Biochemist: The target is a PaaI family thioesterase from Pseudomonadota, possibly one domain of the full protein. Its sequence is MSSLEKPKTYFGLEIPYLDFLQLEPVLCADNRAITRIKIRDELRNSRGHIHGGAIMSILDFTLSAAGRASDPLGIGMATIDMHTTCLEPAITDLTVEARCIRRGSSIAFCEGEVLDTAGNIIAKATAAFKVLRIKPSA

The binder is a nanobody, starting from EVQLVESGGGVVQPGRSLRLSCAASGFDLRYYYMHWVRQAPGKGLEWIGNINVFGDTAYNPSLKSLVTISRDDSTNTLYLQMNSLRAEDTAIYYCARKPEVLSSDFYWGKGTLVTVSS

Modelled complex:
């Protein structure tokens, strides 16, 4: 244990898929979450744009993070559905901004958008999540 | 409450430089896209550029060589440096913050007038 470095976390969670995507966590507070991803060849589709699947992946995490923002380690989110609209080609580094618009005891509703460097909306999503209580570590 | 206050405008000779300030209060400007926009007399709004949450900037291609956007996180202040000013740069200059809600308008400052004249 003493020879191991602390693993990278995403608002307190260890998520190997996001290590693969190289997502950068920025903010998770006040029912909001912000993340960033840098464009690189591994993310590109056949037209040279960041792949729609990568865009959906970073939206899913960031929207769920906004839903957990009041207690990121005590609240989990399981995606029920997410509707994504891709509006423009993704050809720069991307910022994802999300907010929780309503959270009950069982279901949370979130929305968000993907922005290019200039602030143009590249994609947007709405999602519903099942609210889970994460068991504390023993 | 969100407030944006621009300053640094005034009368300036062509060819000179000017730095505008936008003091932000009620929020931490590090976590928002911040923009500079101008409106020349009798014209519509013209986007100058922005700075994003990572400090990266993007500029209107027609102005890119003439302007620089920066921020000072310790004073919560956004800056616009303008160089080689021309008569057509006469305008009211606004800073603006992107809203948190997709359906909301940007938050705007009151603007500061820059007049470029000999």
């Amino acid at each position: 244990m003493s020879s191991l470095e602390k693993p990278k976390t995403y608002f307190g969670l260890e998520i190997p898929y996001l290590d693969f995507l190289q997502l950068e966590p920025v903010l998770c507070a006040d029912n909001r979450a912000i993340t960033r991803i840098k464009i690189r060849d591994e993310l590109r589709n056949s037209r040279g744009h960041i792949h729609g699947g990568a865009i959906m992946s970073i939206l899913d995490f960031t929207l769920s993070a906004a839903g957990r923002a009041s207690d990121p380690l005590g609240i989990g989110m399981a995606t029920i559905d997410m509707h994504t609209t891709c509006l423009e080609p993704a050809i720069t580094d991307l910022t994802v901004e999300a907010r929780c618009i309503r959270r009950g005891s069982s279901i949370a509703f979130c929305e968000g958008e993907v922005l290019d460097t200039a602030g143009n909306i590249i994609a947007k999503a709405t999602a519903a999540f099942k609210v889970l209580r994460i068991k504390p570590s023993a | 409450e969100v407030q944006l206050v621009e300053s640094g405008g005034g009368v300036v000779q062509p060819g000179r430089s000017l730095r505008l300030s936008c003091a932000a209060s009620g929020f931490d400007l590090r976590y928002y896209y911040m923009h500079w926009v101008r409106q020349a007399p009798g014209k519509g709004l013209e986007w100058i550029g922005n700075i994003n949450v990572f400090g990266d900037t993007a500029y209107n291609p027609s102005l890119k060589s003439l302007v620089t956007i920066s921020r000072d996180d310790s004073t919560n202040t956004l800056y616009l440096q303008m160089n080689s000013l021309r008569a057509e740069d006469t305008a009211i200059y606004y800073c603006a913050r992107k809203p948190e809600v997709l359906s909301s308008d940007f938050y705007w400052g009151k603007g500061t007038l820059v007049t470029v004249s000999s």

Where does it sit?

Structural biologist: On a set of strands bearing hydrophobic residues such as V26, I34 and L115 among charged ones such as R32, R36, E97 and E113, and on the loop from T117 to G119. Numbering runs sequentially along each chain, with no antibody scheme. All structures and outcomes here are computed, not measured in an experiment.

Biochemist: Take E to V at position 100, in CDR3. The glutamate lies against target R32, forms a salt bridge with it, and makes a backbone hydrogen bond to target R99. Does the swap cost us any binding?

Structural biologist: Yes, binding is predicted to drop. The variant has no reliable pose, but losing the charge that pairs with R32 is a plausible cause.

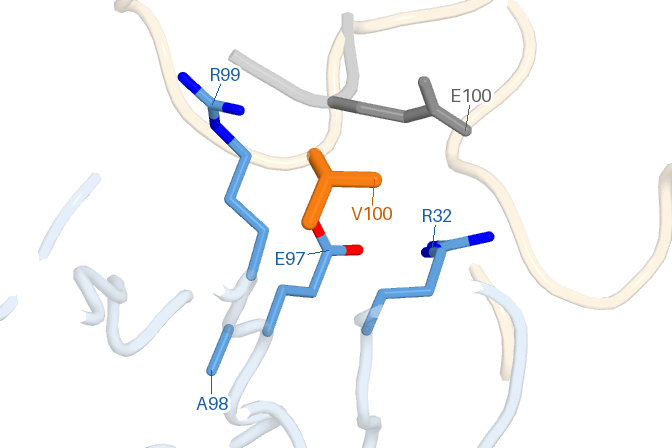
E to V at position 100 near target R32 and R99, with the old side chain gray, the new one orange and target residues blue. Throughout, dashed lines are the polar contacts of just the one model drawn; the text counts only contacts that most of the models share.

Biochemist: In CDR2, V53 only grazes target I34 and T95. Does V to D at position 53 enhance affinity over the current lead, still the starting design?

Structural biologist: No, predicted affinity is diminished. The placement is uncertain, though a carboxylate may be costly to bury beside hydrophobic I34.

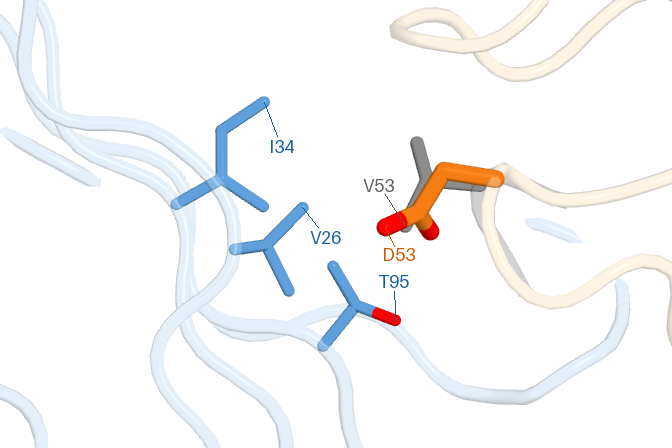
V to D at position 53, overlaid on the earlier pose, with target V26, I34 and T95.

Biochemist: Its neighbour F54 rests on target V26 and R36. Would F to H at position 54 make a stronger or a weaker candidate?

Structural biologist: Weaker, the prediction suggests, with no dependable geometry. The smaller, more polar ring probably covers that surface less well.

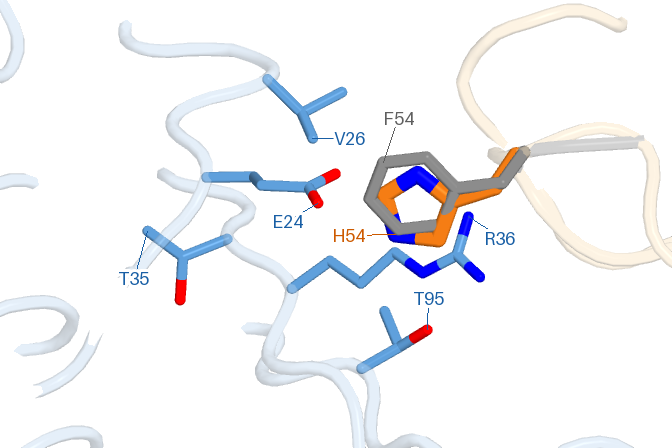
F to H at position 54, overlaid on the earlier pose, with target V26 and R36.

Biochemist: Back to E100, the partner of target R32. Does E to Y at position 100 strengthen binding?

Structural biologist: No, modelled binding gets weaker, and the contacts are unresolved. Tyrosine can stack on arginine, but apparently that cannot replace the charge pair here.

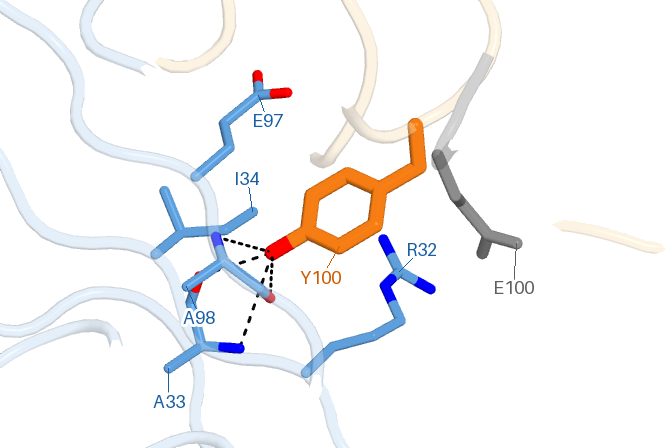
E to Y at position 100, with target R32, I34 and E97.

Biochemist: And E to S at position 100, putting a small polar group where that salt bridge is? Is there a cost?

Structural biologist: Yes, some predicted binding is lost, and no clear pose emerges. Branched, aromatic and small neutral residues all fall short, which points to the charge mattering in this design.

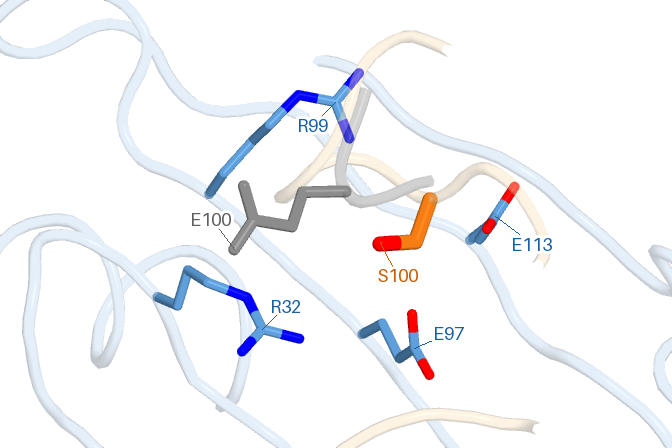
E to S at position 100, overlaid on the earlier pose, with target R32 and R99.

Biochemist: L102 in CDR3 lies against target E113. Does L to R at position 102 enhance affinity?

Structural biologist: No, computed affinity is diminished. The arginine cannot be placed with confidence; perhaps leucine's fit matters more than an opposite charge near E113.

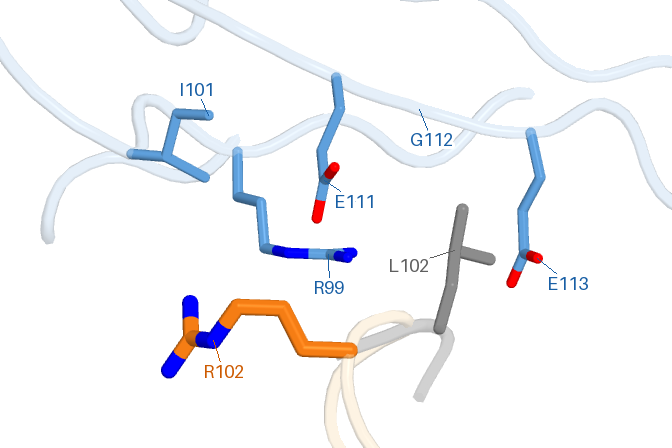
L to R at position 102, overlaid on the earlier pose, with target R99, E111 and E113.

Biochemist: D56 in CDR2 sits near another negative charge, target D93. Would D to E at position 56 be stronger or weaker?

Structural biologist: Stronger, by prediction, so it becomes the current lead. E56 remains near D93 but gains a salt bridge to target R36, probably through its longer reach. Binder L102 also picks up target K124. Meanwhile, binder Y32 and N50 lose hydrogen bonds to target R32 and T117 respectively, and E100 stops packing against R32.

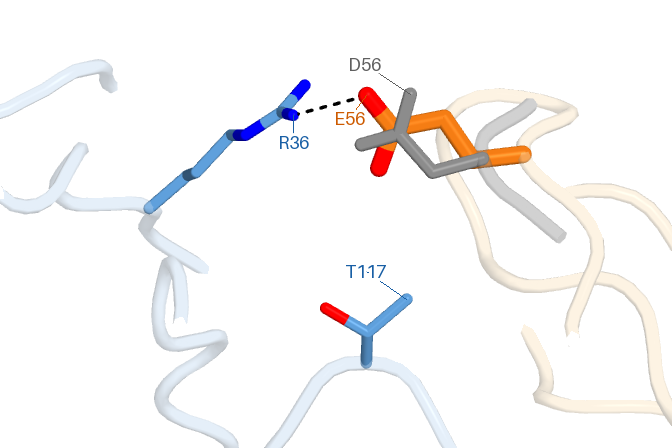
D to E at position 56, with target R36 and T117.

Biochemist: Now L102 touches target E111, E113 and K124, with a backbone hydrogen bond to E113. Does L to N at position 102 strengthen binding?

Structural biologist: No, predicted binding gets much weaker, with no settled pose. Leucine likely lies along the nonpolar stems of those charged side chains, a poor setting for a short amide.

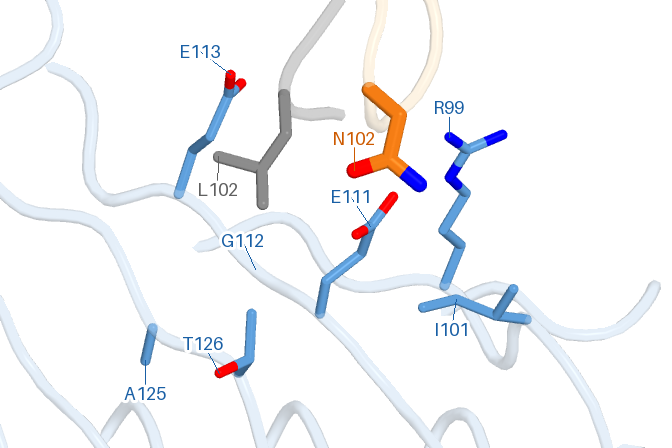
L to N at position 102, overlaid on the earlier pose, with target E111 and E113.

Biochemist: L to I at position 102 offers those same target residues an isomer of leucine. Does that cost us anything?

Structural biologist: Yes, a great deal of computed binding. Without a trustworthy structure I can only infer that shape matters as well as hydrophobicity, since isoleucine branches closer to the backbone.

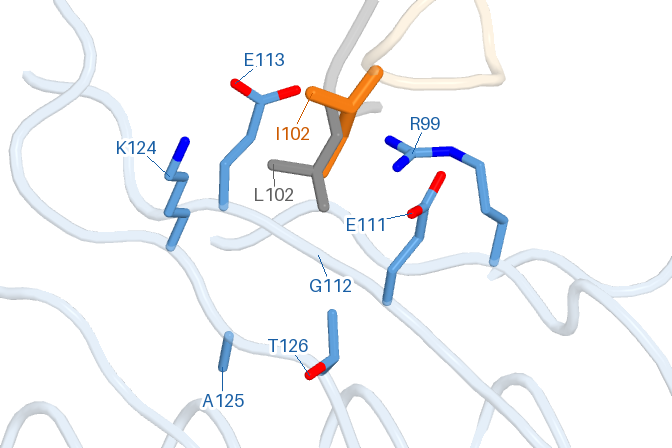
L to I at position 102, with target E111, E113 and K124.

Biochemist: F to E at position 54 replaces the ring on target V26 and R36 with an acid. Is affinity enhanced over the current lead?

Structural biologist: No, it is predicted to fall sharply, and the arrangement is unclear. Any attraction to R36 seems unable to repay the lost hydrophobic packing.

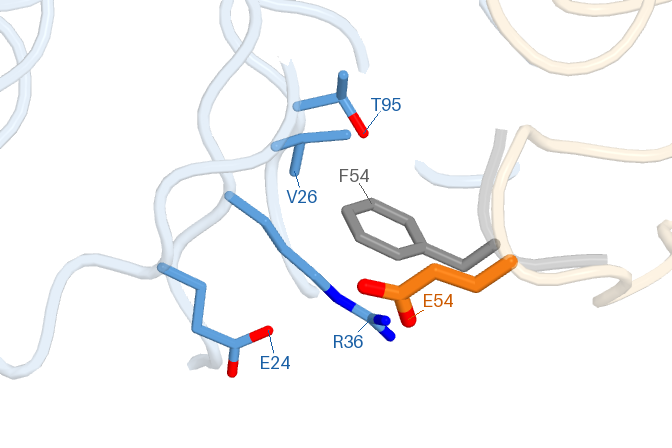
F to E at position 54, overlaid on the earlier pose, with target E24, V26 and R36.

Biochemist: Y33 in CDR1 contacts target T95, L115, A118 and G119, and hydrogen bonds to T95 and the backbone of target D116. Would Y to F at position 33 be stronger or weaker?

Structural biologist: Stronger, it seems from the model, and it joins E56 in the current lead. F33 keeps T95, L115 and G119 without either hydrogen bond. Binder W47 gains contact with A118 and N50 regains its bond to target T117, while L102 loses packing against target E113. The hydroxyl's bonds may not repay the cost of burying it.

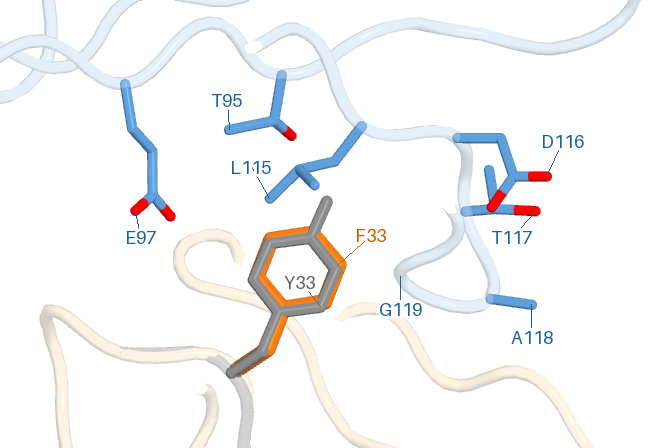
Y to F at position 33, with target T95, L115, D116 and G119.

Biochemist: With that ring on target T95, L115 and G119, does F to V at position 33 strengthen binding?

Structural biologist: No, expected binding gets far weaker. No convincing pose comes out, but valine is probably too short to span that patch.

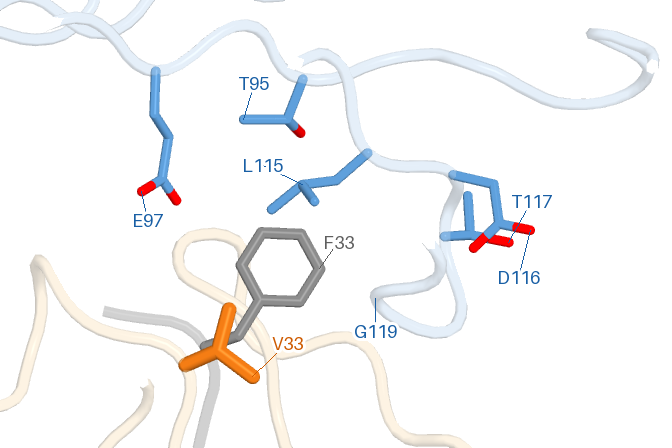
F to V at position 33, with target T95, L115 and G119.

Biochemist: In the current lead, V53 leans on target I34. Does V to P at position 53 cost us binding?

Structural biologist: No, it gains predicted binding and is carried forward. Proline itself only brushes target E97, but binder F54 adds contacts with target I34 and T35, and L102 recovers target E113. Proline's restricted backbone may shape CDR2 so that the neighbouring ring sits better.

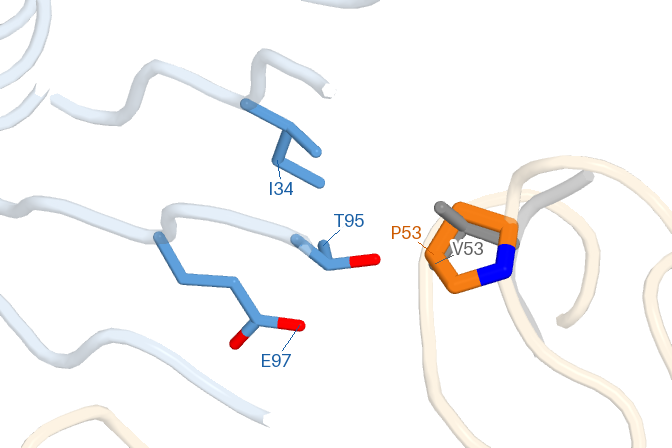
V to P at position 53, with target I34, T95 and E97.

Biochemist: E56 pairs with target R36 and lies near target D93. Does E to D at position 56, restoring the starting residue, enhance affinity?

Structural biologist: Yes, modelled affinity is enhanced, making this the current lead. Aspartate now also bridges to R36, still near D93, while binder Y31 loses contact with target V26. The contacts don't explain the gain. Possibly, with F33 and P53 present, the extra reach is no longer useful.

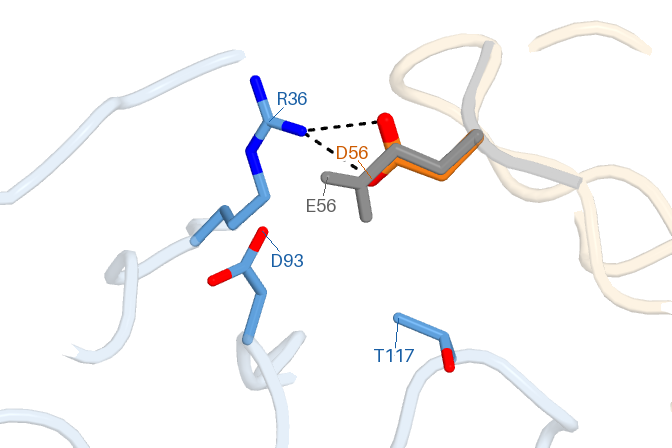
E to D at position 56, with target R36, D93 and T117.

Biochemist: V101 in CDR3 nestles against target E97 to R99 and E111 to E113, with a backbone hydrogen bond to R99. Would V to K at position 101 be stronger or weaker?

Structural biologist: Far weaker, according to the prediction, and its position is undetermined. Despite the nearby glutamates, lysine may be too long for a spot so close to the target's strands.

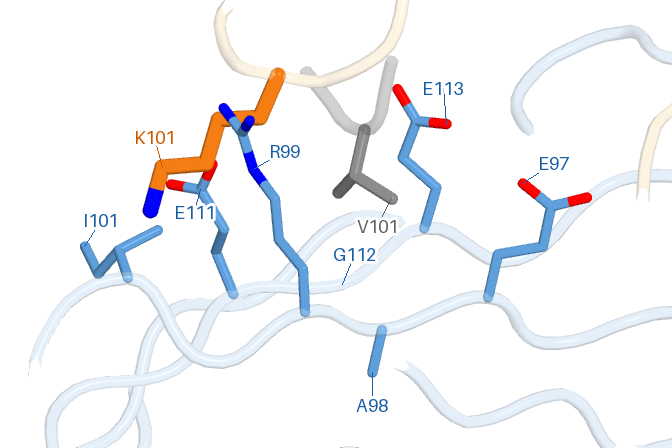
V to K at position 101, overlaid on the earlier pose, with target E97, R99, E111 and E113.

Biochemist: F54 now covers target V26, I34, T35, R36 and T95. Does F to Y at position 54 strengthen binding?

Structural biologist: No, computed binding gets weaker. Tyrosine keeps R36 and reaches target E24 but gives up the rest. Its hydroxyl probably draws the ring out of its seat.

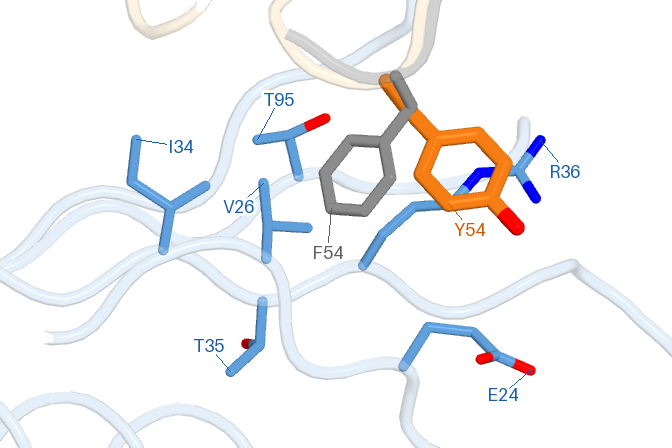
F to Y at position 54, with target E24, V26, I34 and R36.

Biochemist: N50 in CDR2 hydrogen bonds to the backbone of target T117 and A118, and rests against A118. Does N to L at position 50 cost anything?

Structural biologist: Yes, predicted binding falls. Leucine still touches A118, but the hydrogen bonds go, as does binder W47's contact with A118. Similar size seems no substitute for the amide.

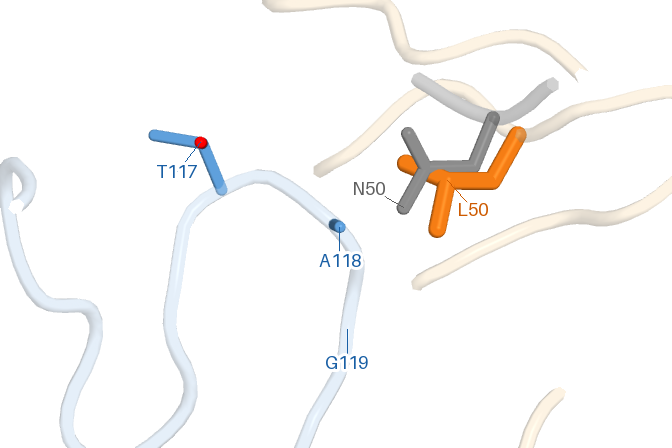
N to L at position 50, with target T117, A118 and G119.

Biochemist: N to W at position 50 puts a large ring where that amide meets the target loop. Is affinity enhanced?

Structural biologist: No, it is greatly diminished in the prediction. The pose is too uncertain to read, but tryptophan likely crowds the loop as well as losing the amide's bonds.

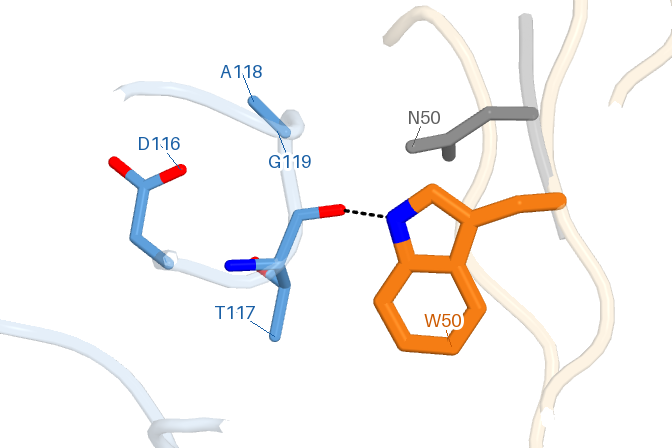
N to W at position 50, with target D116, T117, A118 and G119.

Biochemist: Which variant ranks highest overall?

Structural biologist: The one with Y to F at position 33 and V to P at position 53, and with position 56 back at aspartate. It is predicted to bind far better than the start, with a confidently modelled interface. Its sequence is EVQLVESGGGVVQPGRSLRLSCAASGFDLRYYFMHWVRQAPGKGLEWIGNINPFGDTAYNPSLKSLVTISRDDSTNTLYLQMNSLRAEDTAIYYCARKPEVLSSDFYWGKGTLVTVSS

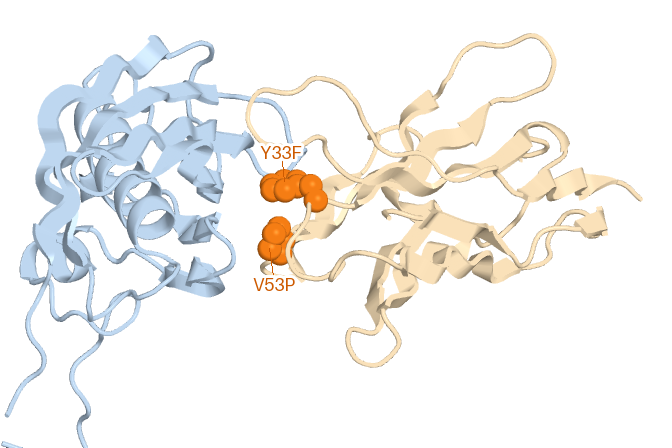
The whole final complex, target pale blue and binder pale orange, with the side chains that differ from the start as orange spheres.

Biochemist: So what does this target want from a binder?

Structural biologist: The predictions favor closely fitting nonpolar side chains, even amid so many charges. That means phenylalanine at binder position 33 against target T95, L115 and G119, and another at 54 across target V26, I34 and R36, with proline beside it at 53. In CDR3, they favor valine at 101 and leucine at 102 against the strands around target E113.

Polar contacts complete the interface. Binder N50 bonds to the backbone of the target loop, and an acid at 56 pairs with target R36, its preferred length depending on the surrounding design. Binder K98 bridges to target E97 and E113, though no swap tests it. Glutamate is favored at 100 in the starting design, but is not among the final contacts.

The predictions argue against adding a charge at 54, 101 or 102 just because an opposite one lies nearby. They also disfavor an acid at 53, more polar rings at 54, a small side chain at 33, hydrophobic replacements at 50, and even a change of branching at 102.